Designing a nanobody against a Roseomonas DUF5675 family protein

How can one binder satisfy a surface that is partly oily and partly charged? The site on this target, a DUF5675 family protein from Roseomonas, mixes leucines and aromatic rings with glutamates across helices, strands and loops. Nonpolar groups gain from being covered, while polar groups pay for losing water unless they find new partners.

The target sequence, possibly a single domain of the protein, is: MARKVVTYERGTTYISNIVAGSTPCYGLVGTLWIGGLAFDTLERFELDLKTKDYVHLPKGDYQRAVMYWHSGKKRVIHPWAGKAPSQKQENILIHAGTKPSHFEGCLGVGFLEKAGSAQELRYDKESLELIWEQAGGVPGKQEGWNASSPIVLFRVLNAFPDRTALRPHSG

The starting nanobody (VHH) is: EVQLVESGGGLVQTGDSLRLSCAASGSISGINHMAWFRQAPGKQRELVARVNSEGTPFYADFAKVRFTISRDTAKQTVYLQMSSLRPEDTAVYYCAVFGPRRLYWGQGTQVTVSS

This is the structural model for those sequences.
Amino acid sequence: MARKVVTYERGTTYISNIVAGSTPCYGLVGTLWIGGLAFDTLERFELDLKTKDYVHLPKGDYQRAVMYWHSGKKRVIHPWAGKAPSQKQENILIHAGTKPSHFEGCLGVGFLEKAGSAQELRYDKESLELIWEQAGGVPGKQEGWNASSPIVLFRVLNAFPDRTALRPHSG
Amino acid sequence: EVQLVESGGGLVQTGDSLRLSCAASGSISGINHMAWFRQAPGKQRELVARVNSEGTPFYADFAKVRFTISRDTAKQTVYLQMSSLRPEDTAVYYCAVFGPRRLYWGQGTQVTVSS
Repeated sequence: MARKVVTYERGTTYISNIVAGSTPCYGLVGTLWIGGLAFDTLERFELDLKTKDYVHLPKGDYQRAVMYWHSGKKRVIHPWAGKAPSQKQENILIHAGTKPSHFEGCLGVGFLEKAGSAQELRYDKESLELIWEQAGGVPGKQEGWNASSPIVLFRVLNAFPDRTALRPHSG
Repeated sequence: EVQLVESGGGLVQTGDSLRLSCAASGSISGINHMAWFRQAPGKQRELVARVNSEGTPFYADFAKVRFTISRDTAKQTVYLQMSSLRPEDTAVYYCAVFGPRRLYWGQGTQVTVSS
């Protein structure tokens, strides 16, 4: 087995935050695994059924997921790199961020912890670097997408859940 | 569950060296990376250095030149050798272990560097 597998499983709970002057931003809580390490995730979504939701990665295996240093997002996992069926699906990344509002249709990884009365991801940047190393990346190397970029199998274990069944995370 | 016990902190003068130690015990299955973080008053906890199961280190920029992380796998112990200490290195230093489900922390050891 030459290629590492990154496994993502969606949970059934969410966290939220409000940026002043805006509506709440929601993040679905889930889990991501690679090489014996496990992390918490946030996947941005719209809870209010009257608002059009973001596009989400379907359940399935993404054989050509790539890790690299993105000019704006820094260390990323790019699950549907290349010829995704739509630009919105092509643009889905896992990148640094701590709160739902930090993601516009994308995902974060880290360790979900309380920050006062709210919850947020901690150690998001460190988590991405650990995943990078597990995928075969040179520690700390910051190079854009190229022929030697690590390719992983990104496995999404379940579909995005029915939004009406989701509950606030009580962690 | 993993338990972490730090030692080696203290009060030192600018230019001095200190060696921190952290012994891990409990369930050792799934320990891939050991690390040192630090937290100065009023600041968020930040990575100093980490080391993987093969002994390969990674350092925050401020630590690259003056600090060395190492690991004794037989003892499940991680070390931080700090040289040329400066007042801005004053912080509580925390040992951490990246496990299969969560990040584990030690209680912290105070390092104070006087001018």

All structures and binding outcomes here are predictions, with no experiment behind them. Residues are numbered sequentially along each chain, without an antibody numbering scheme. Every mutation is in the nanobody, whose binding loops are CDR1, CDR2 and CDR3, and each trial is compared with the current lead, the best design so far.

Trial 1. What does Ile31Val/His33Tyr do in CDR1? Ile31 has no steady contact, while His33 rests on target Leu130 and hydrogen-bonds to Glu133. Result: the modelled interaction gets stronger, and this becomes the current lead. Tyr33 packs against target Leu37, Leu130 and Glu133 and hydrogen-bonds to Glu133 and Gln134. Val31 meets Leu37, which binder Asn32 lets go. Tyrosine's ring and hydroxyl plausibly suit this mixed patch, though either mutation could contribute.

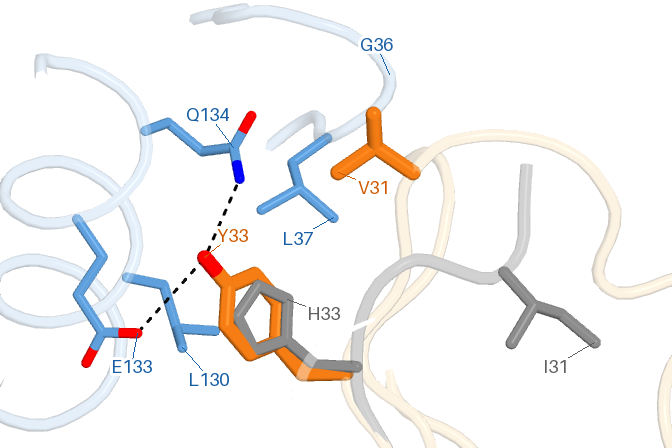
His33Tyr and Ile31Val beside target Leu37, Leu130, Glu133 and Gln134, with old side chains gray, new ones orange and target residues blue. Only one of the repeated predictions is pictured each time, with dashes for its possible hydrogen bonds; only those that persist from model to model count as bonds in the text.

Trial 2. How does Phe58Tyr/Leu103Thr fare? Phe58 in CDR2 lies against target Pro139 and Gly140, and Leu103 in CDR3 against target Phe111 and Tyr123. Result: the modelled interaction is far weaker, so the lead stays. No reliable binding pose emerges. Both mutations bring a hydroxyl to a largely nonpolar contact, which may be costly, but their effects cannot be separated.

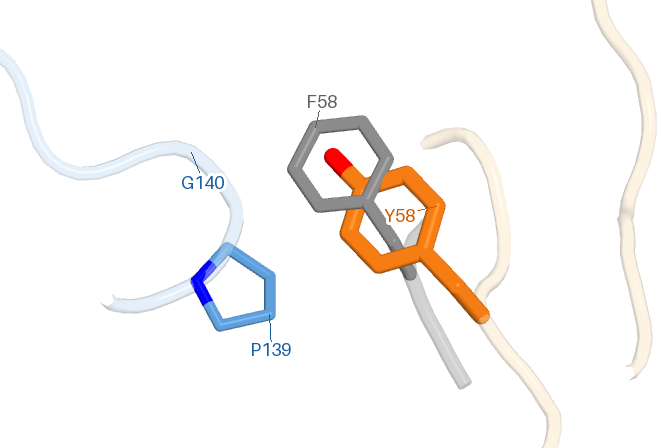
Phe58Tyr with target Pro139 and Gly140.

Trial 3. What follows from Gly99Ala/Pro100His/Arg102Gly in CDR3? Gly99 only grazes target Gly36, Leu37 and Ala38, Pro100 brushes Gly36 and Ala38, and Arg102 hardly reaches Phe111. Result: a much stronger modelled interaction makes this the current lead. Ala99 and His100 form backbone-to-backbone hydrogen bonds with target Ala38 and Gly36, respectively. Gly102 touches the target only lightly, and binder Val31 gains contact with target Gly35. Together the mutations probably let the loop align with the target's backbone.

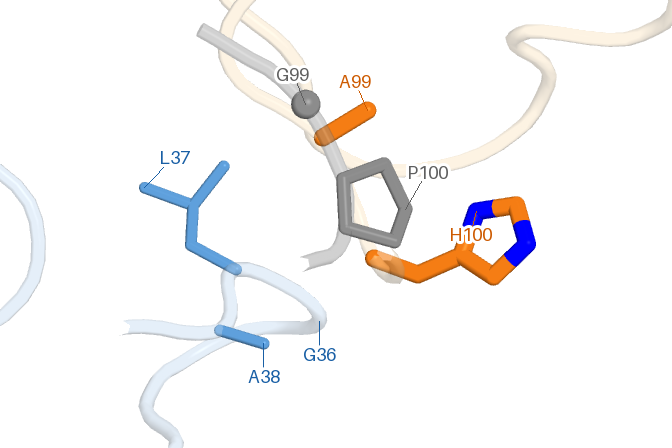
Gly99Ala and Pro100His alongside target Gly36, Leu37 and Ala38.

Trial 4. What happens with the reversal His100Pro alone? His100 currently bonds through its backbone to target Gly36. Result: the modelled interaction weakens, and His100 is kept. Pro100 merely leans on Gly36, and the bond from binder Ala99 to target Ala38 also disappears. Proline lacks a backbone NH and restricts the loop's shape, either of which could disrupt the pairing.

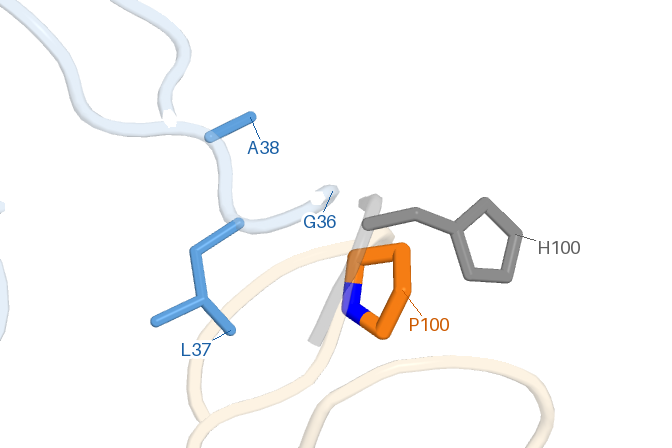
His100Pro near target Gly36, Leu37 and Ala38.

Trial 5. Where does Arg50Met/Phe98Ile/Leu103Met take the design? Arg50 in CDR2 forms salt bridges with target Glu126 and Glu133 and touches Leu130. In CDR3, Phe98 covers target Phe111 and Leu130, and Leu103 covers Phe111 and Tyr123. Result: the modelled interaction becomes much weaker, leaving the lead unchanged. The variant has no dependable pose. Methionine cannot replace arginine's charge, a likely cost, although the altered nonpolar packing may matter as much.

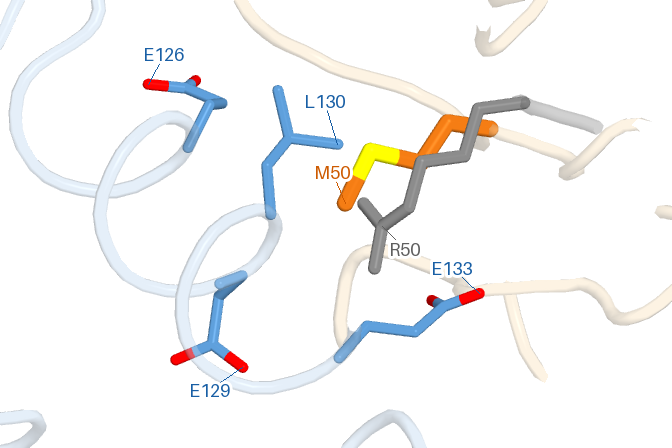
Arg50Met among target Glu126, Glu129, Leu130 and Glu133.

Trial 6. What is the effect of Val31His/His100Asn/Leu103Trp? Val31 sits against target Gly35 and Leu37, His100 bonds to the Gly36 backbone, and Leu103 meets Phe111 and Tyr123. Result: the modelled interaction weakens sharply, and the mutations are discarded. The placement of the binder is uncertain. Asparagine could in principle keep a backbone bond, so suspicion falls more on the larger rings at 31 and 103.

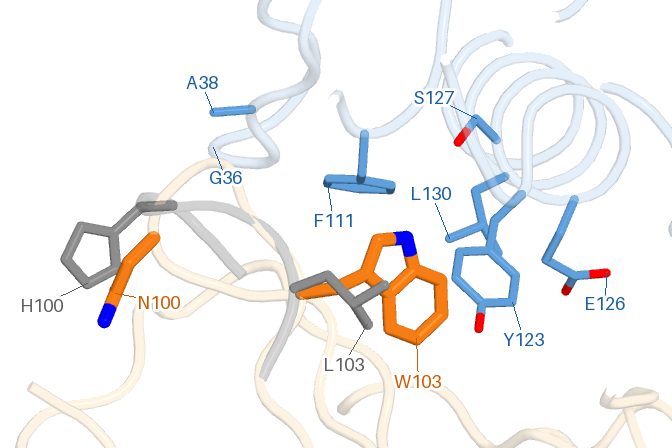
Leu103Trp and His100Asn, laid onto the earlier design's pose, with target Gly36, Ala38, Phe111 and Tyr123.

Trial 7. How does CDR3 respond to Phe98Ile/His100Lys/Gly102Asp? Phe98 spans target Phe111 and Leu130, His100 pairs with Gly36, and Gly102 skims Ala38 and Phe111. Result: the lead holds, because the modelled interaction is far weaker. Ile98 keeps Leu130 but loses Phe111, which Asp102 only brushes. Lys100 bonds to the backbone of target Ala38, Ala99 loses that bond, and binder Arg101 settles against Ala38. Lost aromatic packing and a shifted backbone pairing are both plausible causes.

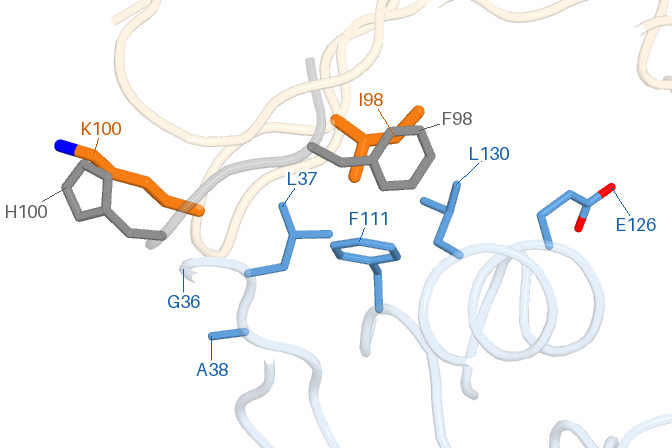
Phe98Ile and His100Lys with target Gly36, Ala38, Phe111 and Leu130.

Trial 8. What comes of Val31Leu/Gly102Val/Leu103Phe? Val31 contacts target Gly35 and Leu37, Gly102 lightly touches Ala38 and Phe111, and Leu103 rests on Phe111 and Tyr123. Result: the modelled interaction drops steeply, so none is adopted. No convincing pose is found. Each replacement is nonpolar but larger, suggesting crowding or a loss of loop flexibility somewhere among them.

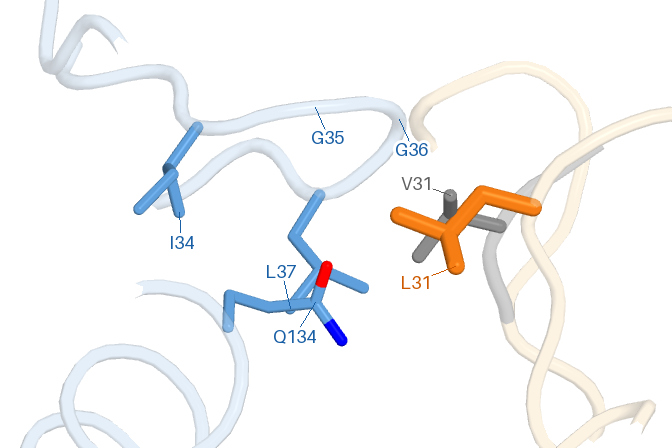
Val31Leu beside target Ile34, Gly35, Gly36 and Leu37.

Trial 9. Does Arg101Lys make a difference? In the current lead, this CDR3 arginine has no lasting contact with the target. Result: the modelled interaction is essentially unchanged, and Arg101 stays. Lys101 also finds no steady partner, and binder Val31 loses its contact with target Gly35. Exchanging positive side chains that lie clear of the target seems to matter little.

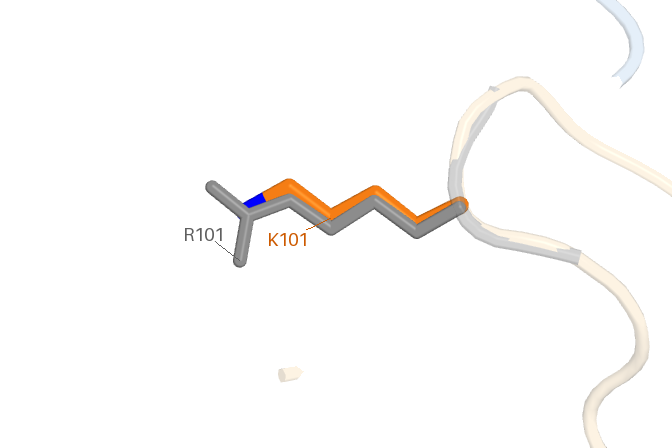
Arg101Lys, with no target residue close enough to be drawn.

Trial 10. Does Gly30Ser make a difference? This CDR1 glycine has no lasting contact with the target either. Result: the modelled interaction strengthens, and the variant becomes the current lead. Ser30 makes no steady contact itself, but its neighbor Ser29 gains a hydrogen bond to the backbone of target Gly36. Serine is less flexible than glycine and may hold the loop in a shape that favors this bond.

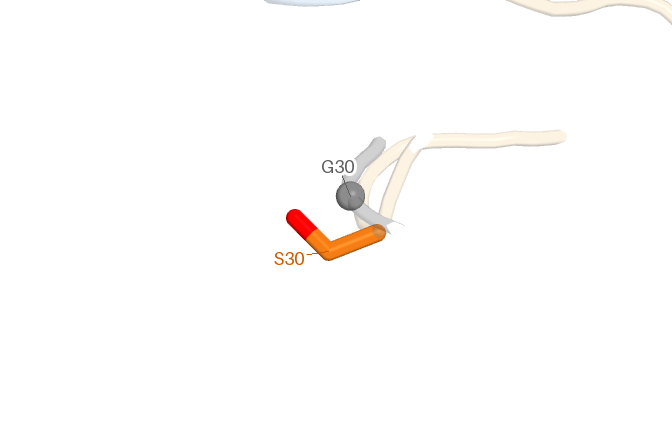
Gly30Ser, with no target residue near enough to appear.

Trial 11. What does Ser29Thr/Val31Thr/Leu103Tyr bring? Ser29 bonds to target Gly36, Val31 packs against Leu37, and Leu103 lies on Phe111 and Tyr123. Result: the modelled interaction is much weaker, and the lead is retained. The binder shifts, and neither threonine keeps a steady contact, though Tyr103 still reaches Phe111 and Tyr123. Binder framework residue Phe37 leaves target Tyr123 and Glu126, and Ala99 loses its bond to Ala38. The larger ring may displace the binder, or the altered CDR1 may fail to anchor it.

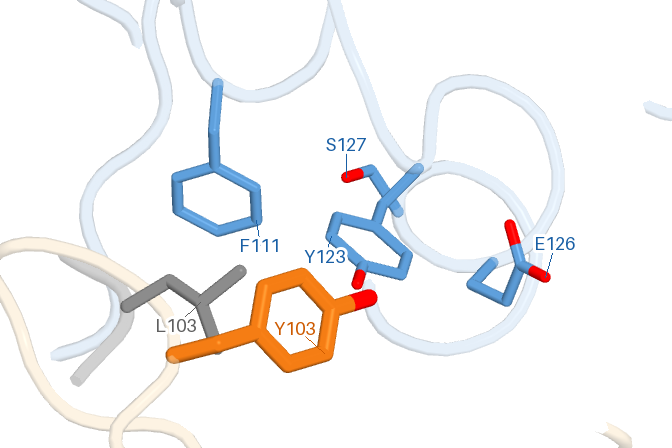
Leu103Tyr with target Phe111, Tyr123, Glu126 and Ser127.

Trial 12. How does the interface take Tyr33Ser/Phe58Leu/Phe98Leu? Tyr33 touches target Leu37 and Leu130 and bonds to Glu133 and Gln134. Phe58 covers target Pro139 and Gly140, and Phe98 covers Phe111 and Leu130. Result: with a far weaker modelled interaction, the variant is set aside. It has no trustworthy pose. Replacing these rings with smaller side chains probably leaves gaps, though no single loss can be blamed.

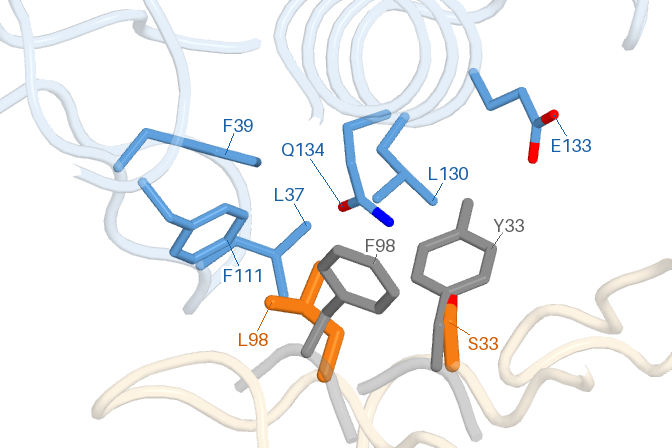
Phe98Leu and Tyr33Ser with target Leu37, Phe111, Leu130, Glu133 and Gln134.

Trial 13. What changes with Val31Ser/Leu103Lys? Val31 rests on target Leu37, and Leu103 on Phe111 and Tyr123. Result: the modelled interaction gets far weaker, and the lead stands. No pose is predicted with confidence. Serine offers little nonpolar surface and lysine brings charge to an aromatic patch, so either could undermine the packing.

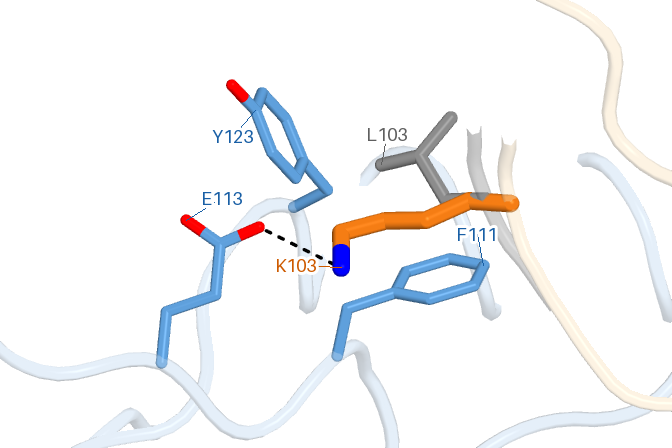
Leu103Lys near target Phe111, Glu113 and Tyr123.

Trial 14. What does Tyr33Phe/Gly102Leu/Leu103Phe do? Tyr33 packs on the target's leucines and bonds to Glu133 and Gln134, Gly102 grazes Ala38 and Phe111, and Leu103 contacts Phe111 and Tyr123. Result: the modelled interaction weakens greatly, so the lead carries on. The binding pose is unresolved. Phenylalanine lacks tyrosine's hydrogen-bonding hydroxyl, but the added CDR3 bulk, resembling that in trial 8, could also explain the outcome.

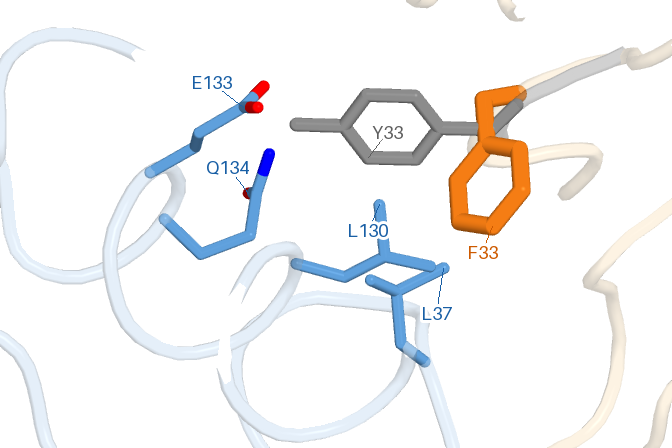
Tyr33Phe, laid onto the earlier design's pose, with target Leu37, Leu130, Glu133 and Gln134.

Trial 15. How does Ala99Val compare? Ala99 in CDR3 pairs its backbone with that of target Ala38. Result: the modelled interaction is weaker, and Ala99 remains. Val99 preserves the backbone bond, and binder framework residue Arg45 gains contact with target Tyr123, but Ser29 loses its bond to Gly36. The branched side chain may nudge the neighboring CDR1 out of position.

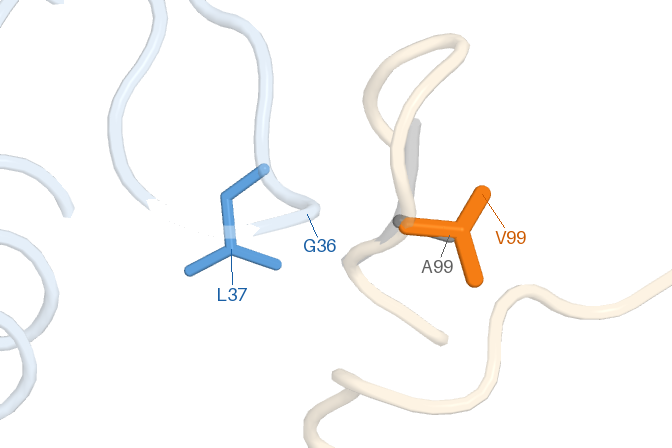
Ala99Val beside target Gly36 and Leu37.

The best design overall comes from trial 10 and carries Gly30Ser/Ile31Val/His33Tyr/Gly99Ala/Pro100His/Arg102Gly. Its modelled interaction is far stronger than that of the starting nanobody, and its interface is predicted with confidence.

Its sequence is: EVQLVESGGGLVQTGDSLRLSCAASGSISSVNYMAWFRQAPGKQRELVARVNSEGTPFYADFAKVRFTISRDTAKQTVYLQMSSLRPEDTAVYYCAVFAHRGLYWGQGTQVTVSS

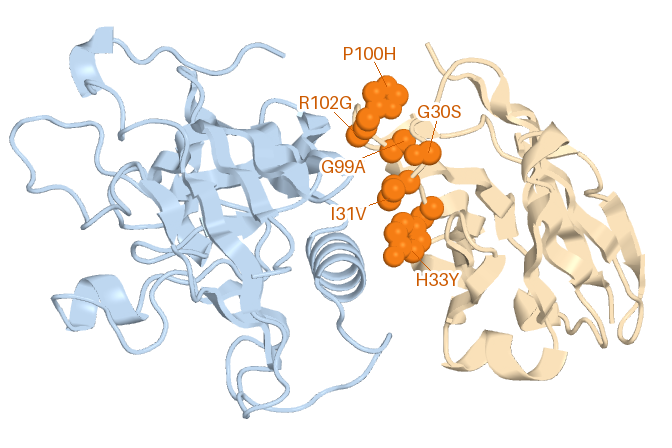
The whole final complex, with the target pale blue, the binder pale orange and side chains that differ from the start as orange spheres.

What does this target want from a binder? The predictions favor hydrogen bonds to its backbone at Gly36 and Ala38, supplied by binder Ser29, Ala99 and His100. Single mutations support serine over glycine at binder position 30, alanine over valine at 99 and histidine over proline at 100, while 101 accepts arginine or lysine.

Around the target's helix, the predictions favor binder Tyr33, whose ring meets Leu37 and Leu130 and whose hydroxyl can reach Glu133 and Gln134, along with positively charged Arg50 opposite Glu133. They also favor well-fitted nonpolar side chains: binder Val31 on target Leu37, Phe58 on Pro139 and Gly140, Phe98 on Phe111 and Leu130, Leu103 on Phe111 and Tyr123, and framework Phe37 and Trp105 on Tyr123.

The predictions argue against shrinking the binder's aromatic contacts, removing the charge at 50, or adding bulk or polarity at 31, 102 and 103. Those mutations appear only in combination, so the individual warnings are tentative.